User: The target is an arsenic metallochaperone ArsD family protein from Listeria.

Target sequence: MIEITYFCLMNEQNENVEVMKSFMNTDFQEEYLKFYGKKVDMKLFAMEDSIEPFVENKKVYTELKLHGIKSLPILIVNNKLVAKEHFALVKILPEYLGNGLSIQSEE

Starting nanobody: QVQLQESGGGLVQTGGSLRLSCKASGRKFDALRMAWSRQAPGKQREFVASIIVFTDSTYYSGSVKGRFTVSRDNAKETVYLQMNDLKPEDSAVYYCAATRRYSSMSDLSAYDYWGRGTQVTVSS

Modelled complex:
Amino acid sequence: MIEITYFCLMNEQNENVEVMKSFMNTDFQEEYLKFYGKKVDMKLFAMEDSIEPFVENKKVYTELKLHGIKSLPILIVNNKLVAKEHFALVKILPEYLGNGLSIQSEE
Amino acid sequence: QVQLQESGGGLVQTGGSLRLSCKASGRKFDALRMAWSRQAPGKQREFVASIIVFTDSTYYSGSVKGRFTVSRDNAKETVYLQMNDLKPEDSAVYYCAATRRYSSMSDLSAYDYWGRGTQVTVSS
């Protein structure tokens, strides 16, 4: 099982948010399980919706307590902080999902 | 549900100090953003100060900056407003407010939970 959680402030325009929303689609998660035999759990938390998830994840809590909200966005993969502040999900997610981003590709 | 209980209001002379307390219960204290607001007779309610509890990040209105300090005590699940160098213009009912959501620093409409208020009266 691969657990990917994106912690953010919901900004006016954010490519990472749109990428996360496309992968949170249940069709993607079901197709990923069919083709790779692994569950993937994709979550997005915006602090504008709730502060609580940011307090409950110890790594996110520690980062924000020490460095403030400017450390957002934060990407957690399998309970490990793998990116913060400045990153592109389209570049990072393939490292964890492999060719799962092209799950319908036969080539 | 969050329940808020203010205390510490009263009568004080110009130049004096008071400390208000707001005890929060019902939800994780660290997951709250809390604020103080005030309302004088005949005036609209105004933002005074706010704190994101777990980051300890604070913000103040221009009228109180440098005189008022907001702080927290996690063990007591309480936020404080230390008011120094009080002026007659600071006389108001002071309200504690809380939300579980991040919002702009001074937007009182973002706060879901409100206390009943405590009166502060500053005499000349």

Advisor: All structures and binding changes here are computed predictions, not measurements.

User: Numbering each chain sequentially, the first trial is R27Y+Y102Q. In CDR1, R27 forms a salt bridge with target E52. In CDR3, Y102 rests against target L9, M47, E48 and I69, with a backbone hydrogen bond to M47. What happens?

Advisor: Predicted affinity falls sharply, and no reliable pose emerges. Losing either the charge pair or the aromatic packing could be responsible. The starting design remains the baseline.

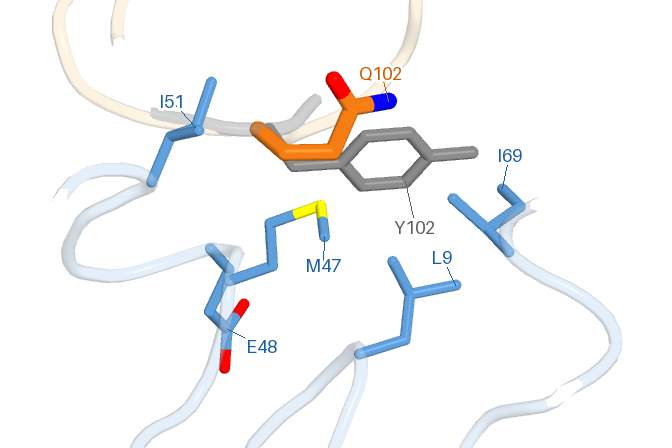
Y102Q is shown with target L9, M47, E48, I51 and I69, with the old side chain gray, the new one orange and target residues blue. Only one of the repeated predictions is pictured each time, with dashes for its possible hydrogen bonds; the text goes by what most predictions agree on, which may be fewer bonds.

User: What about R33N+F54L? Binder R33 grazes target I51, while F54 in CDR2 contacts target M47, I51, V55, Y61 and L64.

Advisor: This is expected to be a weaker binder. N33 still grazes I51, and leucine keeps only M47, I51 and Y61. Binder D56 gains a salt bridge to target K65, but binder D30 loses its hydrogen bond to target Y61, and Y102 leaves E48. Reduced packing may contribute.

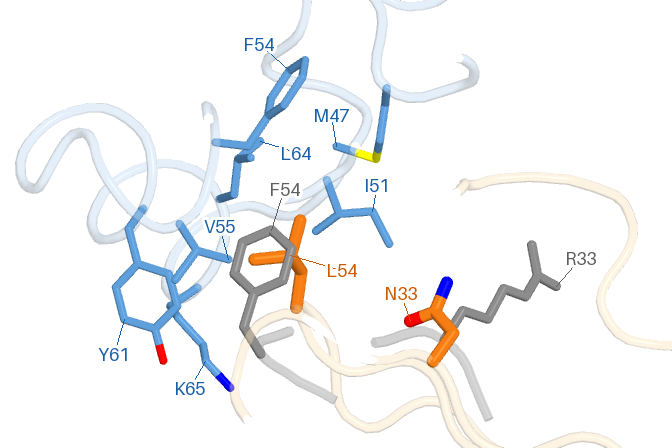
R33N+F54L is shown with target M47, I51, V55, Y61 and L64.

User: And Y102N alone, replacing the ring against target L9, M47, E48 and I69?

Advisor: Predicted affinity is far lower, and the binder cannot be placed reliably. Small, polar asparagine probably cannot cover this largely hydrophobic patch.

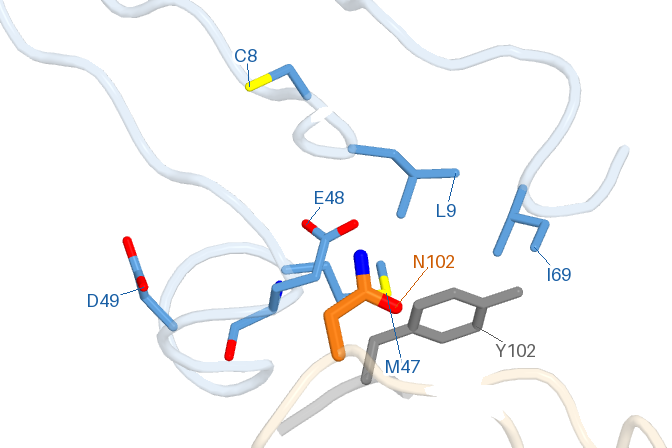
Y102N is overlaid on the earlier pose beside target L9, M47, E48 and I69.

User: What does binder F54L do alone, at the patch of target M47, I51, V55, Y61 and L64?

Advisor: Predicted affinity is about unchanged, so the baseline stays. Leucine touches target V55, Y61, L64 and K65, and binder D30 now leans on Y61. Another hydrophobic side chain seems adequate here, suggesting that the earlier double replacement suffers from R33N or from the combination.

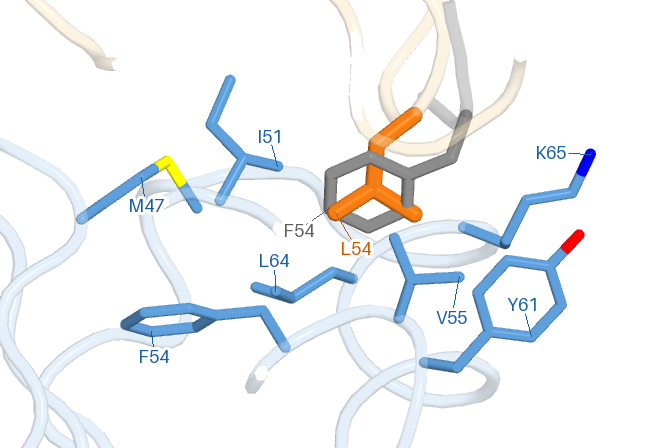
F54L appears among target M47, I51, V55, Y61, L64 and K65.

User: Next is R100Y+Y102N. Binder R100 makes a backbone hydrogen bond with target I51, and Y102 covers the patch around target M47.

Advisor: A much weaker binder is expected, with no dependable pose. Y102N alone already does comparable damage, so this says little about R100Y.

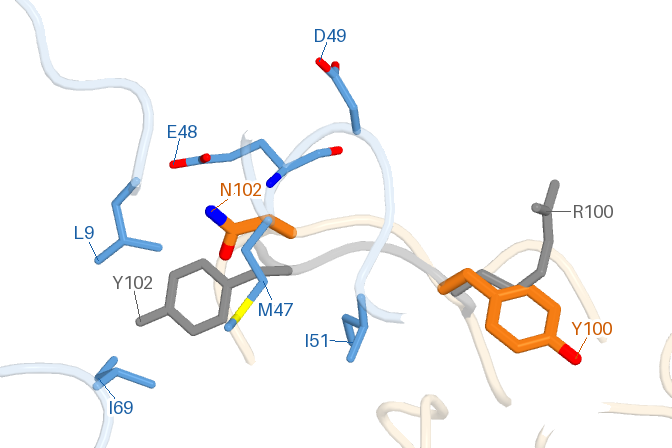
R100Y+Y102N is overlaid on the earlier pose near target L9, M47, I51 and I69.

User: How about R27E+L32D in CDR1? R27 pairs with target E52, and L32 only brushes target I51.

Advisor: Predicted affinity falls steeply, leaving the contacts uncertain. Glutamate may repel E52, and aspartate may disturb the loop, but the two effects cannot be separated.

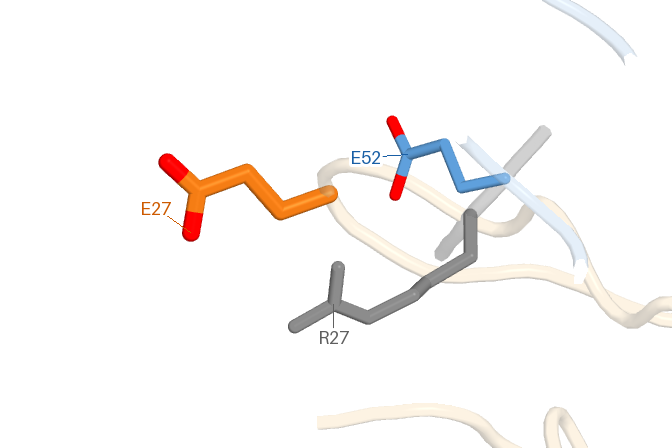
R27E is overlaid on the earlier pose beside target E52.

User: And F54Y+R101K? Binder F54 sits in the patch around target Y61, while R101 lies against target E48 and D49.

Advisor: Predicted affinity is much lower, and no clear pose forms. Both replacements look conservative, yet the added hydroxyl may suit the hydrophobic patch poorly, or lysine may fail to mimic arginine's broad charged group.

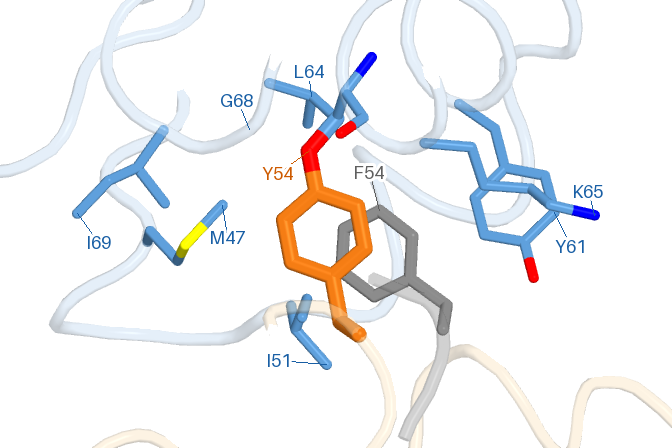
F54Y is shown with target M47, I51, Y61, L64 and K65.

User: What if Y102W replaces the tyrosine touching target L9, M47, E48 and I69?

Advisor: Predicted affinity falls. Tryptophan keeps the backbone bond and most of the packing, trading target E48 for M10. A larger ring seems to preserve the pose while fitting less well than tyrosine.

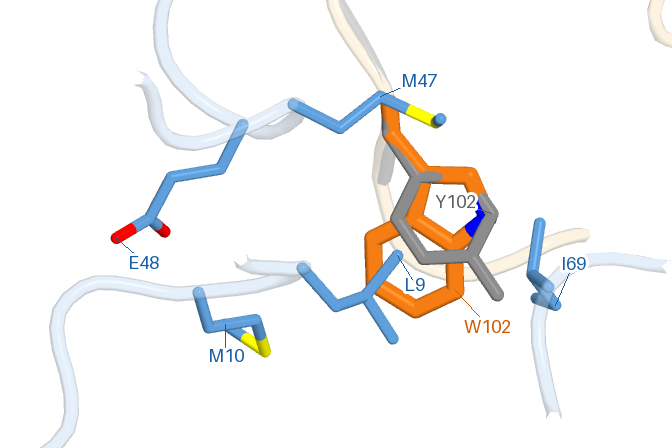
Y102W appears with target L9, M10, M47, E48 and I69.

User: And R101A, shortening the side chain that meets target E48 and D49?

Advisor: It is expected to be a weaker binder. Alanine only skims the target stretch from M47 to I51. Arginine's reach and positive charge probably suit this acidic loop.

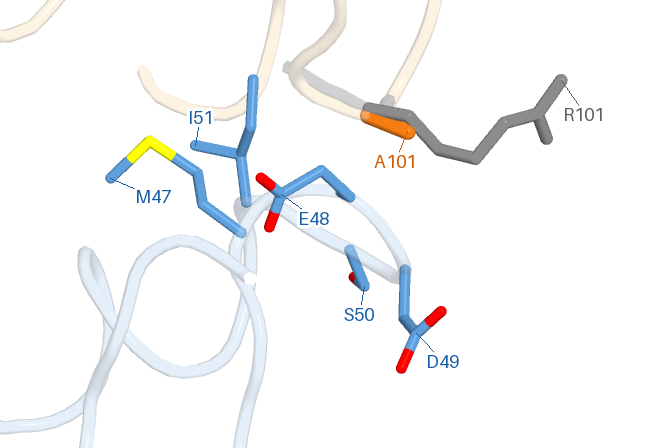
R101A is shown with target M47, E48, D49, S50 and I51.

User: Next is D30E+R100G. Binder D30 touches target V55 and hydrogen-bonds to Y61, while R100 bonds to target I51 through the backbone.

Advisor: Predicted affinity rises, making this the new baseline. E30 both bonds to and lies against Y61, and G100 keeps the backbone bond. Binder Y102 trades target E48 for M10, and R27 loses its salt bridge. Glutamate's longer reach or reduced bulk at position 100 may help, but neither is isolated.

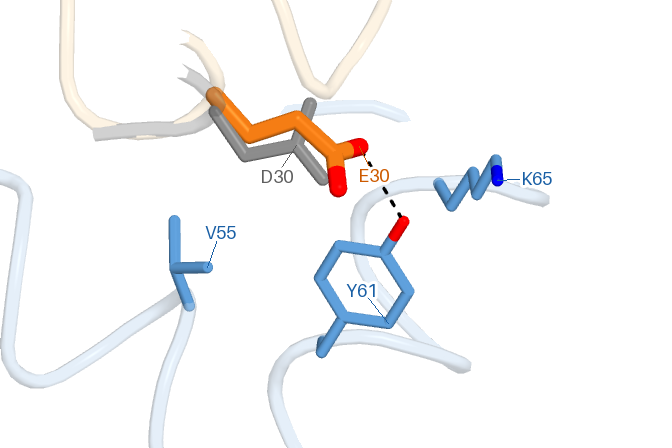
D30E is shown with target V55, Y61 and K65.

User: From that baseline, what about A31G+L32R? Binder A31 rests on target E52, and L32 grazes target I51.

Advisor: Predicted affinity falls a long way, with no trustworthy pose. Glycine may loosen CDR1, or a long, charged arginine may not fit in place of leucine.

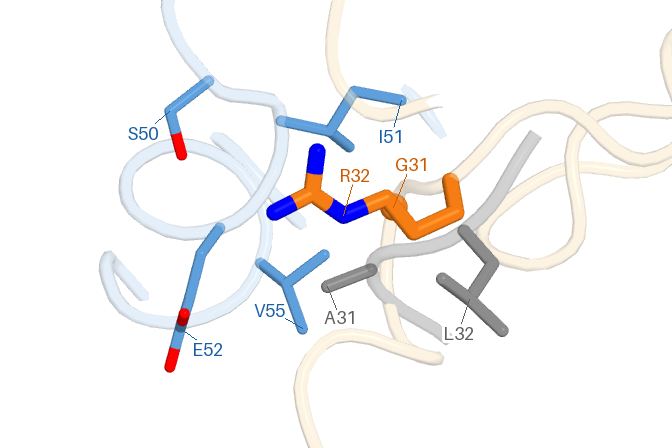
A31G+L32R is overlaid on the earlier pose near target S50, I51, E52 and V55.

User: And F54Y+G100N? Binder F54 still contacts target M47, I51, V55, Y61 and L64, and G100 bonds to the I51 backbone.

Advisor: Predicted affinity is lower. N100 keeps the bond, but binder Y54 and T55 both lose target L64, and Y102 loses M10. R27 regains its salt bridge, and binder A31 and R33 settle against I51. The lost hydrophobic contacts may outweigh these gains, with either replacement responsible.

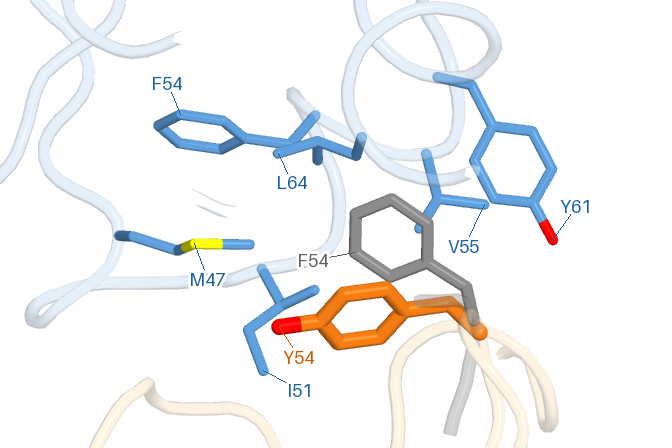
F54Y appears among target M47, I51, V55, Y61 and L64.

User: What about K28D+F54I? In this baseline, binder K28 only brushes target E52, V55 and E56, while binder F54 occupies its usual patch.

Advisor: A weaker binder is expected. Isoleucine loses M47 and I51, and D28 just grazes V55, although binder E30 gains a salt bridge to target K65 and T55 meets target G68. Repulsion from the nearby glutamates or poorer packing could explain it.

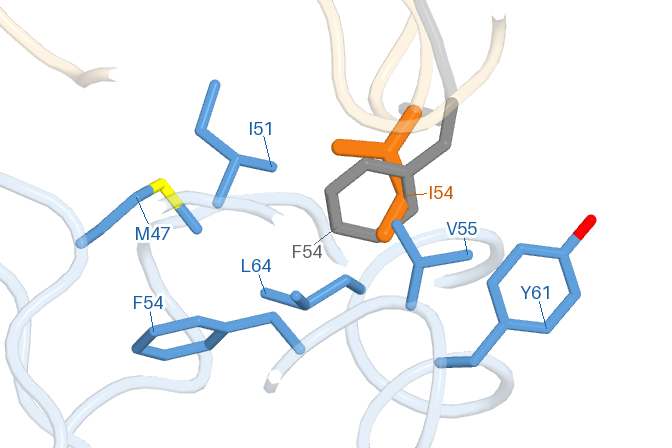
F54I is shown with target M47, I51, V55, Y61 and L64.

User: How does F54L+G100Y fare, changing the ring beside target Y61 and the glycine bonded to target I51?

Advisor: Predicted affinity is far lower. Leucine contacts the target's own F54, plus V55, Y61 and L64. Y100 keeps the backbone bond and touches target E52, and binder T55 reaches G68. These contacts do not explain the drop. Since F54L is neutral in the starting design, suspicion falls on the bulky tyrosine or the combination.

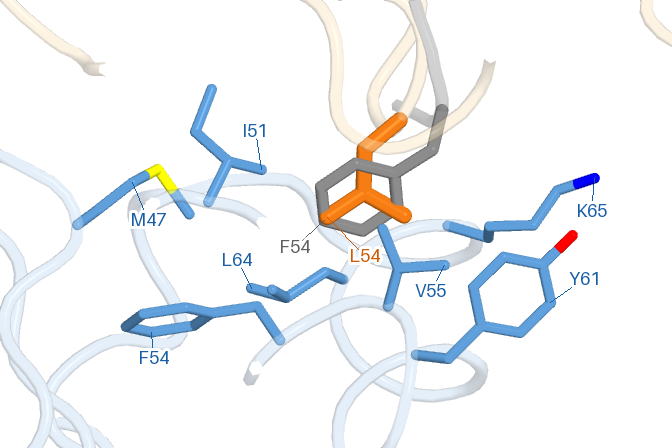
Binder F54L appears with target M47, I51, F54, V55, Y61 and L64.

User: And S104D, at a CDR3 position with no consistent target contact?

Advisor: This is expected to be a stronger binder, and it becomes the baseline. Aspartate makes no lasting contact either, so the contacts offer no explanation. An indirect effect on loop shape is possible.

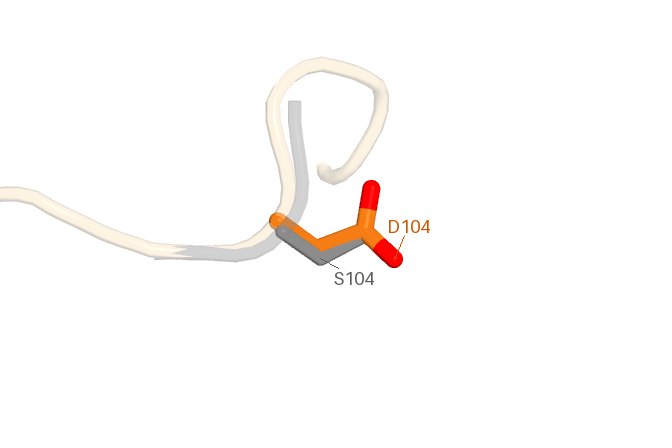
S104D is shown with no target residue close enough to draw.

User: What about E30Y+A31R? Binder E30 bonds to and leans on target Y61, while A31 touches target E52.

Advisor: Predicted affinity falls heavily, and the pose is unresolved. Two larger side chains may crowd CDR1 against the target, though their individual effects are unknown.

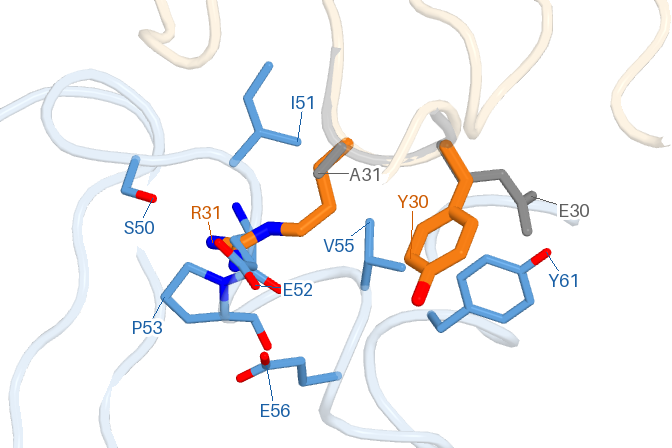
E30Y+A31R is overlaid on the earlier pose near target E52, V55, E56 and Y61.

User: Which design comes out best, and what does this target want?

Advisor: The best carries D30E+R100G+S104D. Its predicted affinity is far higher than the starting design's, with moderate confidence in the modelled interface.

Final sequence: QVQLQESGGGLVQTGGSLRLSCKASGRKFEALRMAWSRQAPGKQREFVASIIVFTDSTYYSGSVKGRFTVSRDNAKETVYLQMNDLKPEDSAVYYCAATGRYSDMSDLSAYDYWGRGTQVTVSS

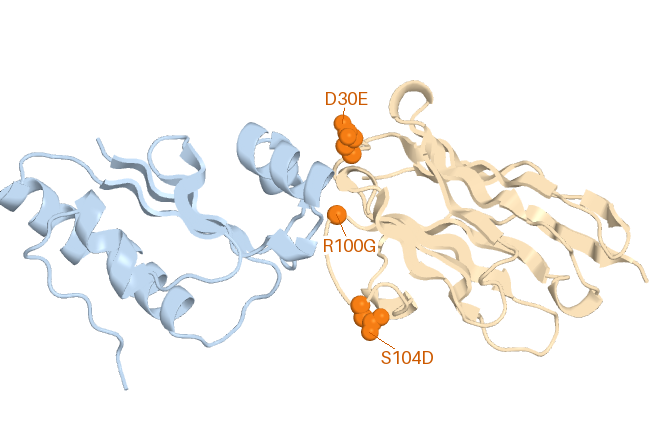
The final complex shows the target in pale blue and the binder in pale orange, with the side chains from D30E+R100G+S104D as orange spheres.

The predictions favor two hydrophobic anchors on the binder. Y102 covers target L9, M10, M47 and I69 and bonds to the M47 backbone, outperforming tryptophan and especially asparagine. Binder F54 covers target M47, I51, V55, Y61 and L64, with T55 also on L64, and leucine is tolerated at 54 as a lone replacement.

Around these anchors, they favor R101 against target E48 and D49, K28 paired with target E56, and a small A31 against target E52. E30 at target Y61 and G100 at the target I51 backbone are favored as a pair, and D104 helps without steady contact.

They argue against a small polar residue at 102 or trimming R101 to alanine. More tentatively, because these replacements come only in pairs, they disfavor acidic residues at 27 and 28, charge at 32, tyrosine at 54 or 100, and bulky side chains at 30 and 31.